A surface that mixes short aliphatic side chains and glycine-containing loops with arginines and lysines poses an awkward chemical problem: a binder must cover the nonpolar patches while accommodating the charges beside them. Such a site was presented by an Atu4866 domain-containing protein from Actinoplanes, here possibly a single domain of it, and the binder was a 126-residue nanobody. All structures were computed, and every change in binding was a model's prediction about the interface rather than a measurement.

Target sequence: MRFHRHVDTTDLDAAGVPVGPWLSADGTVRLDIKTDGTYVGKVLGRKRPARGTYHLEDGVLTLDDDSGLHTPVTVRGDALEMAGHRLGRVAL

Starting nanobody: EVQLVESGGGLVQPGGSLRLSCAASGRTDGIISLAWFRQAPGQEREFVAGITLRGGTTLYADSVRGRFTNSRDNSKNTLYLQMNSLRAEDTAVYYCAAIYDEYDSDTGYGYLSAYWGQGTLVTVSS

Computed backbone of the complex, before any changes:
Amino acid sequence: MRFHRHVDTTDLDAAGVPVGPWLSADGTVRLDIKTDGTYVGKVLGRKRPARGTYHLEDGVLTLDDDSGLHTPVTVRGDALEMAGHRLGRVAL
Amino acid sequence: EVQLVESGGGLVQPGGSLRLSCAASGRTDGIISLAWFRQAPGQEREFVAGITLRGGTTLYADSVRGRFTNSRDNSKNTLYLQMNSLRAEDTAVYYCAAIYDEYDSDTGYGYLSAYWGQGTLVTVSS
Repeated sequence: MRFHRHVDTTDLDAAGVPVGPWLSADGTVRLDIKTDGTYVGKVLGRKRPARGTYHLEDGVLTLDDDSGLHTPVTVRGDALEMAGHRLGRVAL
Repeated sequence: EVQLVESGGGLVQPGGSLRLSCAASGRTDGIISLAWFRQAPGQEREFVAGITLRGGTTLYADSVRGRFTNSRDNSKNTLYLQMNSLRAEDTAVYYCAAIYDEYDSDTGYGYLSAYWGQGTLVTVSS
């Protein structure tokens, strides 16, 4: 097959999961979606991060917090929408 | 302790330009991003522009996109905000913020914290 260079830090994985680091427009919410099926979320002013797993079902990504809360995430082009925040992909 | 010193505020006509500076000194080794916020009289403090220190990703509030440019000078540890095409609605006290990802040994987790400068006044008036 043709030589092909696709790997960079902004690619979605093969299942359409938006892996990588994301940051809200005001810099106060950070979301790391990891390839191992876990995530970490941090909010400015809160000392305990949100942590858990995620799943994709019927095209809907859901963050499953270790506390039992479930947060839907909408992928809109190069942005995510989650809990009233619009997040853009960043390089870290 | 980090110290943040803003400068460059002043009085300018609509359509004019200003360049704000924020000099960071002291404990700078934990900063993950530098940002500008502003607060107009009777309003809540709002985000203006930010830059991540690793990767250099810039973020802008929609109200300033295309008019303001955030940049930094690593050799002087200084954040700049170039403000062009200024409007009366840009009148505010502008604050520099350093955002840290700090470790809390009691919980074993990282968390975000912010340290603020004292602010510099920008007035846009005919």

Residues were numbered sequentially along each chain, not by an antibody scheme. Initially, framework Phe47 lay against target Ala25 and Asp26, while Thr57 and Leu59 of the binding loop CDR2 met target Val90 and Leu23, respectively. In CDR3, Asp101 formed salt bridges with target Arg30 and Lys42, and Tyr109, Tyr111, Leu112 and Ala114 lay along the target between Lys42 and Arg51. Each round applied substitutions to the best design so far, the current lead.

With p.Ile32Leu/p.Ser33Ala/p.Thr57Trp, the binder was predicted to bind more avidly than the starting design. Trp57 spread across target Ala25, Ala79, Arg86, Leu87 and Gly88, where threonine had reached only Val90. In CDR1, position 32 exchanged a glancing contact with target Arg30 for packing against Leu23, which Ala33 also brushed. The broad indole ring plausibly suited this patch, although the three substitutions shared the credit. The variant became the current lead.

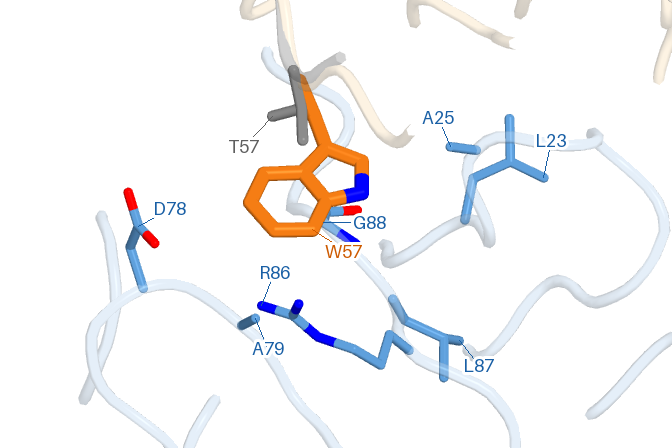
Substitution p.Thr57Trp near target Ala25, Ala79 and Arg86 to Gly88, with the old binder laid onto the new pose, the old side chain gray, the new one orange and target residues blue. These views use one predicted model apiece and draw its polar contacts as dashes; a bond that most other predictions lack is treated as absent in the text.

Variant p.Leu112Ile was computed to bind far more loosely than the current lead. Leu112 had nestled among target Thr28, Val29, Arg30, Lys42, Val43 and Leu44, whereas the isoleucine variant could not be placed reliably. Since these isomers differ in where they branch, shape probably mattered more than hydrophobicity.

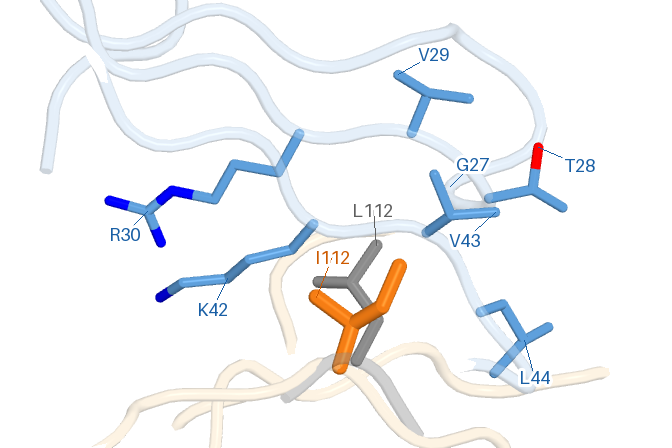
Substitution p.Leu112Ile beside target Thr28 to Arg30 and Lys42 to Leu44.

In the p.Trp57Gln/p.Leu59Tyr/p.Asp101Trp variant, predicted recognition of the target was much poorer. It removed the indole, enlarged a CDR2 residue lying against target Ala25 and Arg86, and replaced the carboxylate paired with target Arg30 and Lys42. No dependable arrangement emerged, and the damage could not be apportioned.

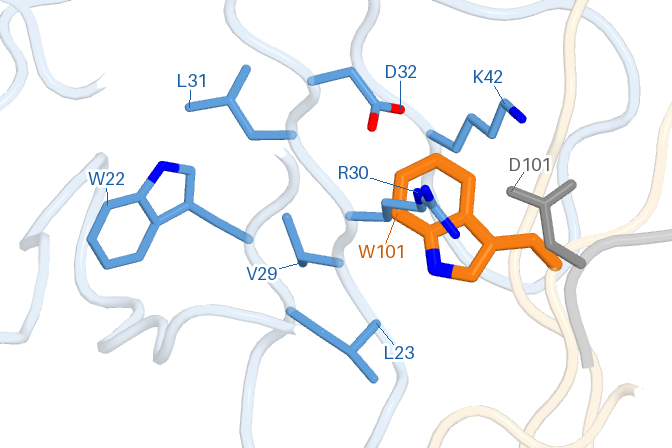
Substitution p.Asp101Trp near target Arg30 and Lys42, with the variant laid onto the earlier design's pose.

With p.Trp57Thr/p.Thr107Ser, the binder was expected to bind less avidly, and its position on the target became uncertain. Thr107 in CDR3 had only grazed target Lys47, so losing the wide tryptophan footprint was the likelier cause, though the two were not separated.

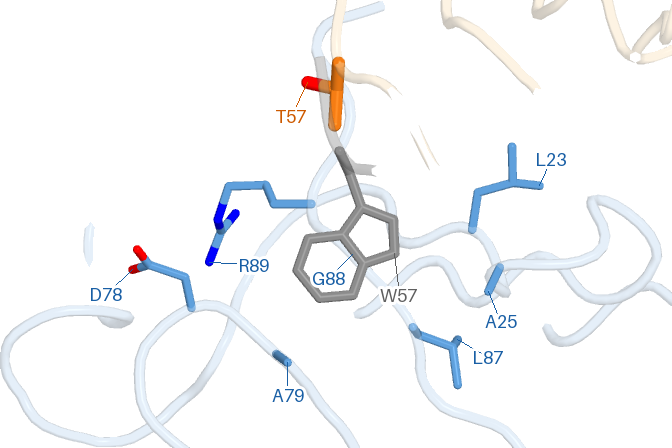
Substitution p.Trp57Thr near target Ala25, Ala79, Leu87 and Gly88.

For p.Leu112Val, the prediction was a far looser complex than the current lead. Again no credible binding mode replaced the packing of leucine between the target segments bearing Arg30 and Lys42. Valine, like isoleucine, branches at the beta carbon, suggesting that bulk close to the backbone fitted poorly here.

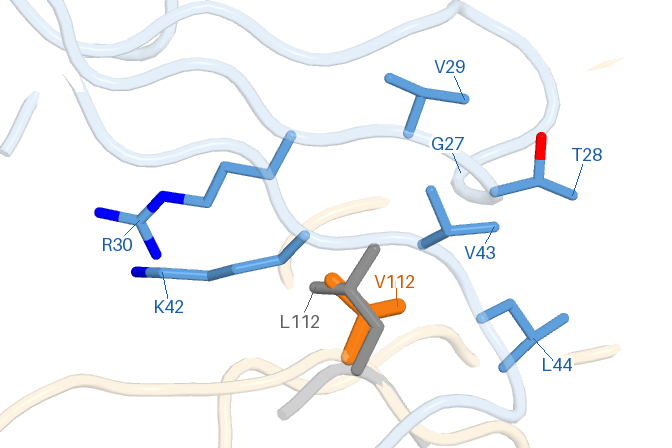
Substitution p.Leu112Val among target Val29, Arg30, Lys42 and Leu44.

In the p.Leu59Gln variant, modelled recognition was better. Glutamine kept leucine's contacts with target Ala25 and Arg86, and a polar amide may have been the more comfortable neighbour for arginine. The contacts did not themselves explain the gain, since binder Phe47 lost target Ala25, Thr52 lost Leu23, and Tyr109 lost a hydrogen bond to Arg48. This variant became the current lead.

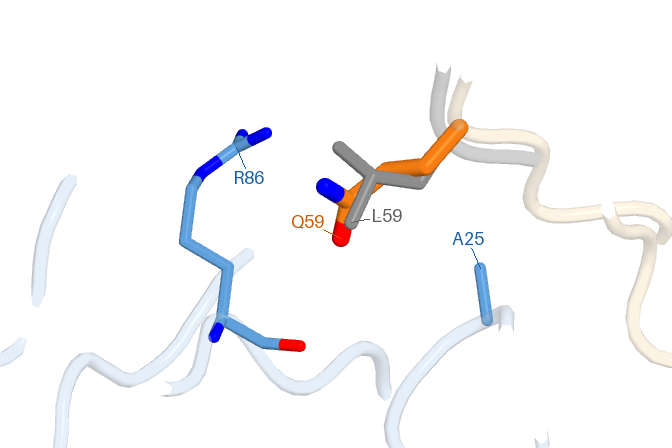
Substitution p.Leu59Gln beside target Ala25 and Arg86.

With p.Gly55Pro, the binder was predicted to hold the target more avidly. Glycine at this CDR2 position had made no persistent contact, and proline only skimmed target Arg89, Val90 and Ala91, but neighbouring binder Arg54 gained a backbone-to-backbone hydrogen bond with Ala91. Proline restricts the main chain and may have settled the loop in a suitable conformation. The substitution was carried forward.

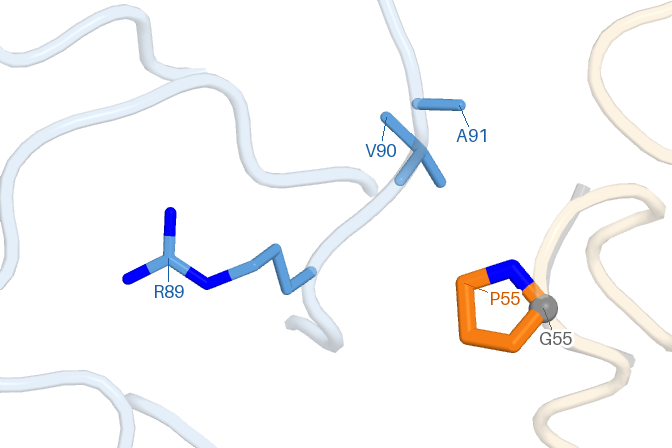
Substitution p.Gly55Pro near target Arg89, Val90 and Ala91.

Variant p.Ile99Leu/p.Asp104Gly/p.Tyr109Val was computed to be a looser binder than the current lead. In CDR3, Leu99 added target Asp26 to the existing Gly27 contact, and Ala35 of CDR1 also reached Asp26. However, Gly104 gave up a salt bridge with target Lys47, while Val109 merely grazed Arg51, where tyrosine had hydrogen-bonded to it and packed against both it and Pro49. These losses presumably outweighed the additions.

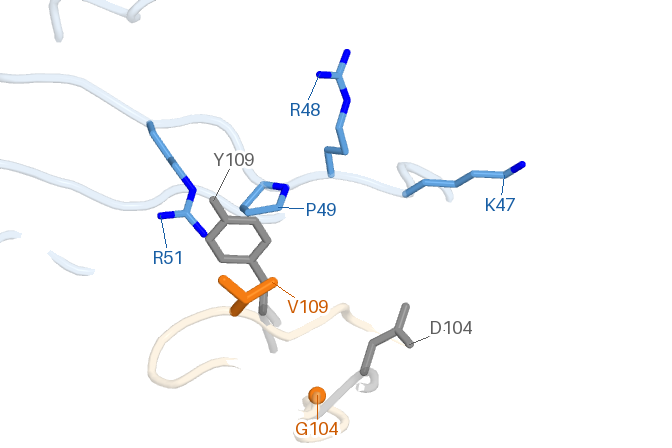
Substitutions p.Tyr109Val and p.Asp104Gly beside target Lys47, Arg48, Pro49 and Arg51.

In the p.Trp57Ser variant, predicted recognition was poorer. Tryptophan had covered target Ser24, Ala25, Arg86, Leu87 and Gly88, whereas serine made no lasting contact. This single substitution isolated the value of the tryptophan, most likely its ability to span a patch beyond the reach of a small side chain.

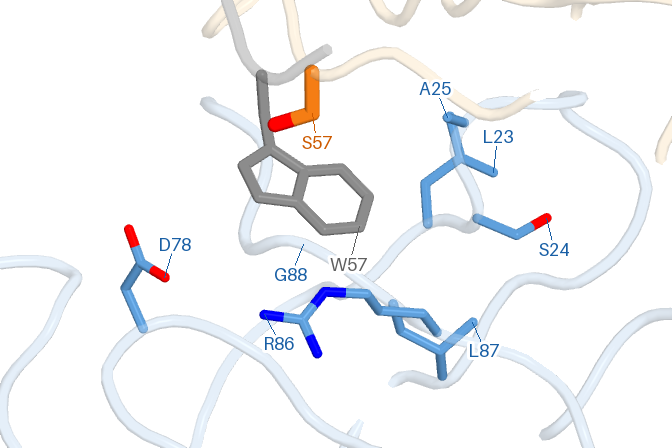
Substitution p.Trp57Ser near target Ser24, Ala25 and Arg86 to Gly88.

With p.Asp104Gln/p.Ser113Trp, the binder was expected to bind much less avidly, and no trustworthy complex was obtained. Glutamine removed the charge that had paired with target Lys47, while tryptophan added bulk to a CDR3 position that had only brushed target Leu44. Lost attraction, crowding or both could have been responsible.

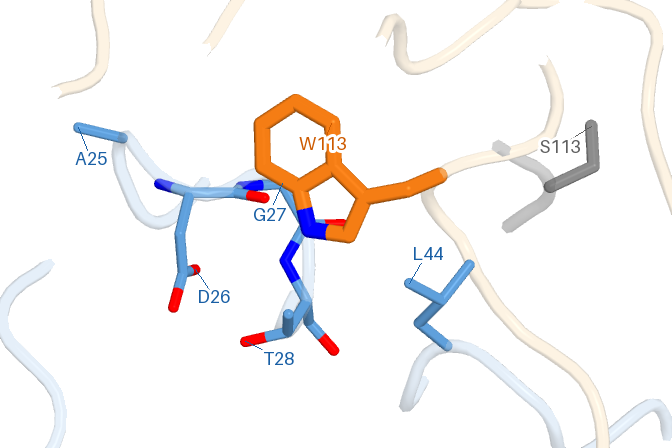
Substitution p.Ser113Trp near target Asp26, Gly27 and Leu44, with the variant laid onto the earlier design's pose.

Variant p.Ile99Trp/p.Tyr111Trp/p.Ser113Ala was predicted to bind far more loosely than the current lead. Binder Ile99 had rested on target Gly27 and Tyr111 on Lys47, with Ser113 at the edge of Leu44. Two added indoles may have overfilled CDR3, but without a reliable placement this remained conjecture.

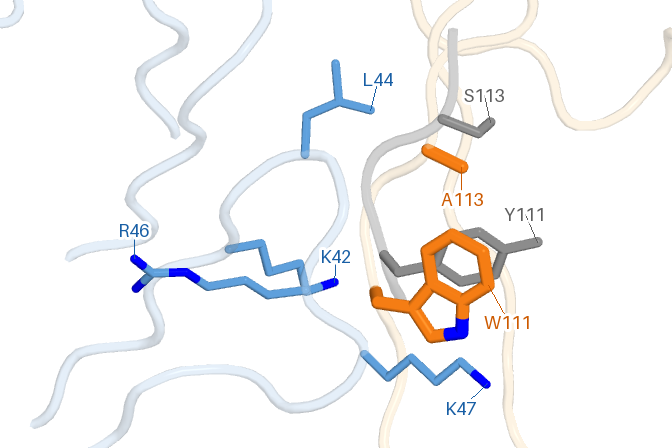
Substitutions p.Tyr111Trp and p.Ser113Ala near target Lys42, Leu44, Arg46 and Lys47.

In the p.Leu32Pro/p.Tyr109Trp variant, computed recognition was much poorer. Pro32 kept only a faint contact with target Leu23, against which leucine had packed. Trp109 lay on target Arg48, Pro49 and Arg51 but lacked tyrosine's hydrogen bond to Arg51. Proline might also have distorted CDR1, and neither substitution could be blamed alone.

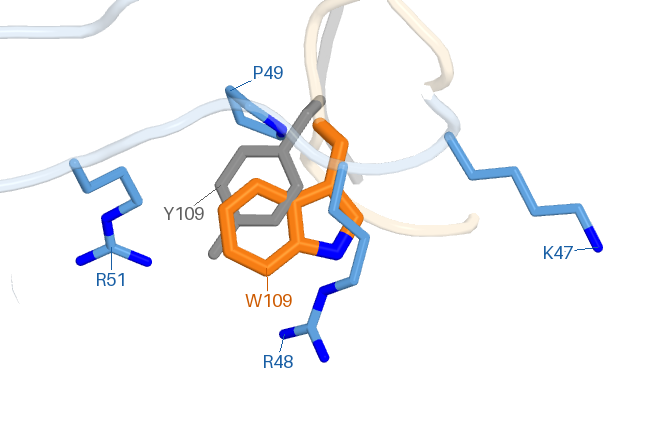
Substitution p.Tyr109Trp beside target Arg48, Pro49 and Arg51.

With p.Leu112Asp, the binder was predicted to bind less avidly. Aspartate formed a salt bridge with target Arg30 and a backbone hydrogen bond with Gly45, but of leucine's packing partners it retained only Leu44. Binder Asp101 also stopped packing against target Lys42, and new contacts from Leu32, Pro55 and Ile99 did not compensate. The penalty was nevertheless smaller than with isoleucine or valine, perhaps because aspartate branches at the gamma carbon, as leucine does, and could pair with the arginine.

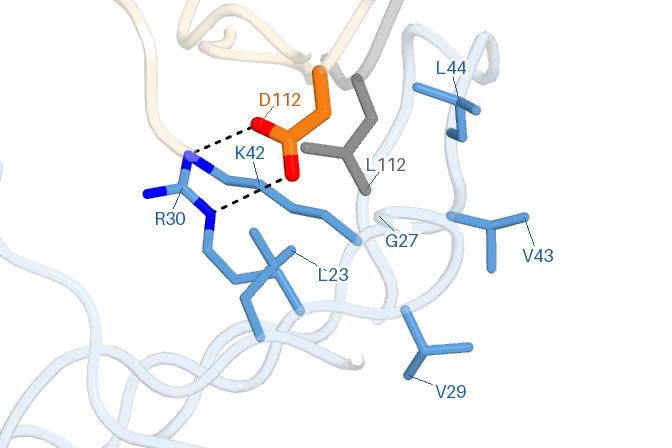
Substitution p.Leu112Asp among target Arg30, Lys42 and Leu44.

Variant p.Tyr109His was modelled as roughly on par with the current lead, which was retained. Histidine preserved the packing against target Pro49 and the hydrogen bond to Arg51, although it no longer packed against that arginine. A smaller ring thus seemed sufficient when it could still supply the polar interaction.

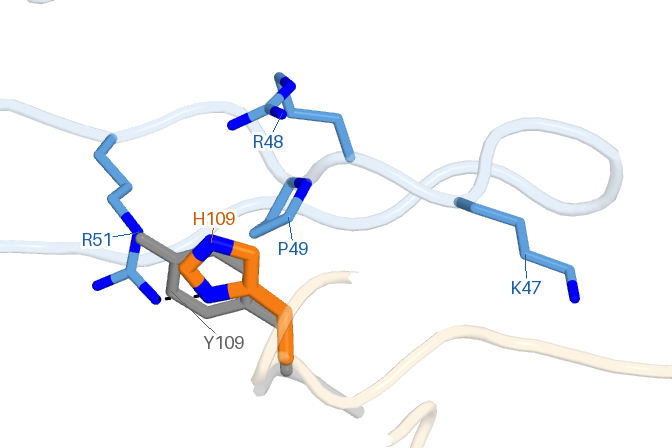
Substitution p.Tyr109His beside target Pro49 and Arg51.

In the p.Trp57Thr/p.Ile99Tyr/p.Tyr111Phe variant, predicted recognition was much poorer. Thr57 retained only target Gly88 from the tryptophan's patch. Tyr99 hydrogen-bonded to the backbone of target Asp26 and packed against Asp26, Gly27 and Leu44, while Phe111 stayed on Lys47. Losing the indole probably contributed, but the contacts did not fully account for so large a decline.

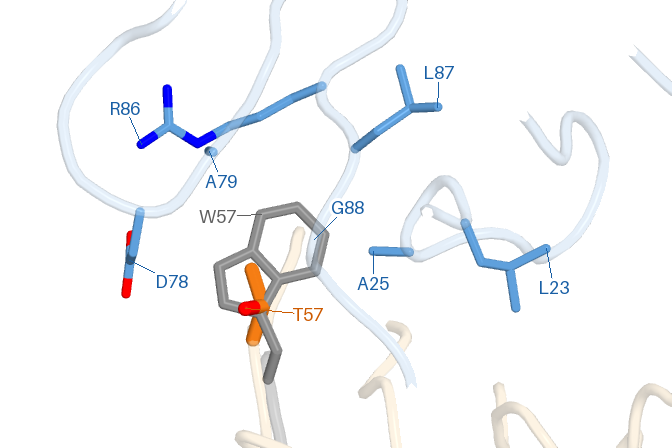
Substitution p.Trp57Thr near target Ala25 and Arg86 to Gly88.

With p.Leu32Ile/p.Tyr111Phe, the binder was expected to bind about as before, and the current lead stood. Ile32 still met target Leu23, Phe111 still lay against Lys47, and binder Ala35 gained a contact with Asp26. Unless opposing effects cancelled, neither the branching at position 32 nor the hydroxyl at position 111 mattered much.

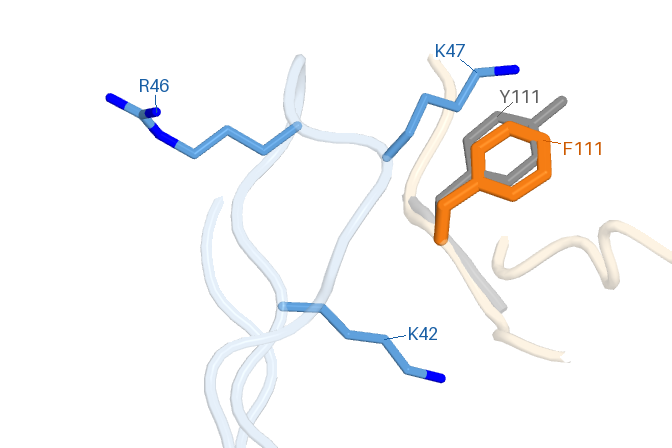
Substitution p.Tyr111Phe beside target Lys42, Arg46 and Lys47.

Variant p.Ile99Thr/p.Asp101Leu was computed to bind more tightly than the current lead, and replaced it. Thr99 kept the contact with target Gly27 and added a hydrogen bond to its backbone. Leu101 surrendered the salt bridges with target Arg30 and Lys42 but still packed against the lysine, presumably along its aliphatic stem. Elsewhere, binder Ala35 reached target Asp26, and Trp57 exchanged its Ser24 contact for a hydrogen bond to Asp78. Exposed ion pairs often contribute little once the cost of shedding water is paid, which might explain why these were dispensable, though neither substitution was tested alone.

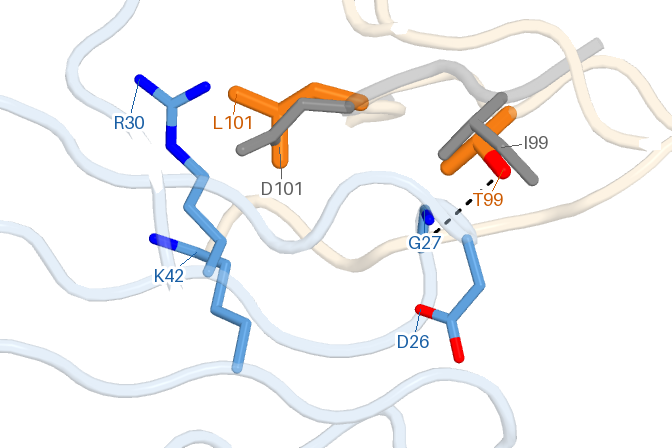
Substitutions p.Asp101Leu and p.Ile99Thr near target Asp26, Gly27, Arg30 and Lys42.

In the p.Tyr111Trp variant, modelled recognition was poorer. Tryptophan lay against target Lys47 just as tyrosine had, so the contacts offered no explanation. Given the apparent tolerance of phenylalanine, the larger fused ring may have fitted less well.

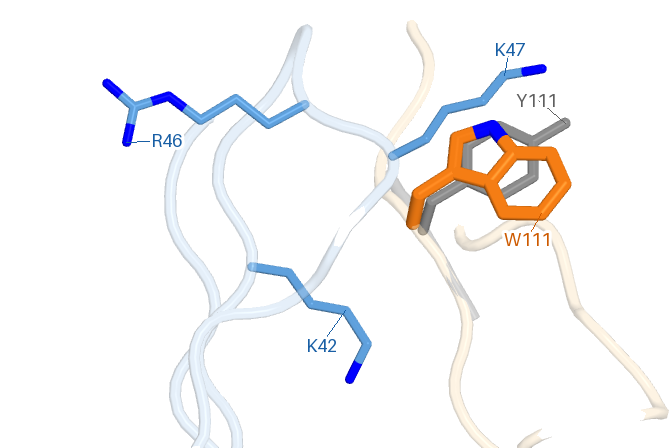
Substitution p.Tyr111Trp near target Lys42, Arg46 and Lys47.

With p.Gly50Ser/p.Ser113Asn, the binder was predicted to bind much less avidly. In CDR2, where glycine had grazed target Ala25, Ser50 hydrogen-bonded to that residue's backbone and packed against Asp26. However, binder Ile51 lost its backbone hydrogen bond with target Ala25, Thr52 lost Leu23, and Ala35 lost Asp26. Asn113, like serine, only skimmed target Leu44. The added side chain at position 50 may have pushed the target loop away, although an effect of asparagine could not be excluded.

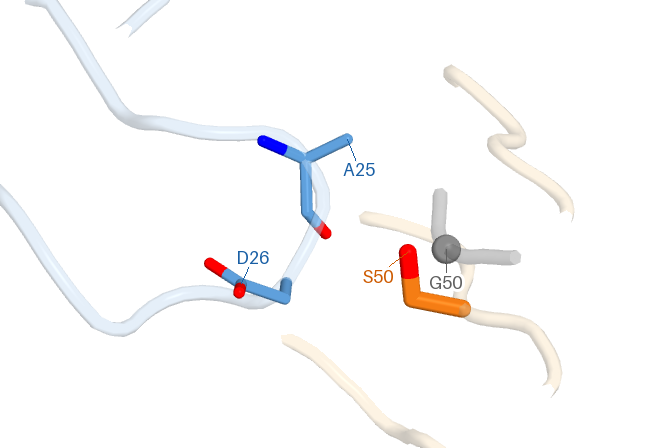
Substitution p.Gly50Ser beside target Ala25 and Asp26.

The best design overall therefore carried p.Ile32Leu/p.Ser33Ala/p.Gly55Pro/p.Thr57Trp/p.Leu59Gln/p.Ile99Thr/p.Asp101Leu. It was predicted to bind far better than the starting nanobody, with a confidently modelled interface.

Final sequence: EVQLVESGGGLVQPGGSLRLSCAASGRTDGILALAWFRQAPGQEREFVAGITLRPGWTQYADSVRGRFTNSRDNSKNTLYLQMNSLRAEDTAVYYCAATYLEYDSDTGYGYLSAYWGQGTLVTVSS

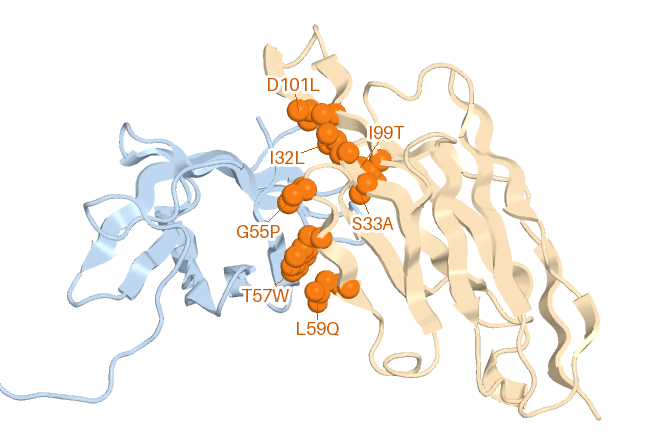
The whole final complex, with the target pale blue, the binder pale orange and side chains differing from the start shown as orange spheres.

Taken together, the predictions favoured two anchors on the binder: tryptophan at position 57, spread over target Ala25, Ala79 and Arg86 to Gly88, and leucine at 112, seated between the target segments Thr28 to Arg30 and Lys42 to Leu44. Around them, they favoured main-chain hydrogen bonds to target Ala25, Gly27 and Ala91, made by binder Ile51, Thr99 and Arg54, with proline at 55 and glutamine at 59. Binder position 109 suited a ring able to hydrogen-bond to target Arg51, either tyrosine or histidine, and position 111 suited a single aromatic ring against Lys47. Despite the site's basic residues, leucine could replace aspartate at binder position 101 when accompanied by Thr99.

The predictions argued against beta-branched or acidic residues at binder position 112, small residues at 57 and tryptophan at 111. Replacing binder Gly50, Asp104 or Ser113, or placing proline at 32, also fared poorly, but only in combinations, so those cautions were weaker. Overall, the modelled target favoured well-fitted side chains and backbone hydrogen bonds over added bulk or charge pairing alone.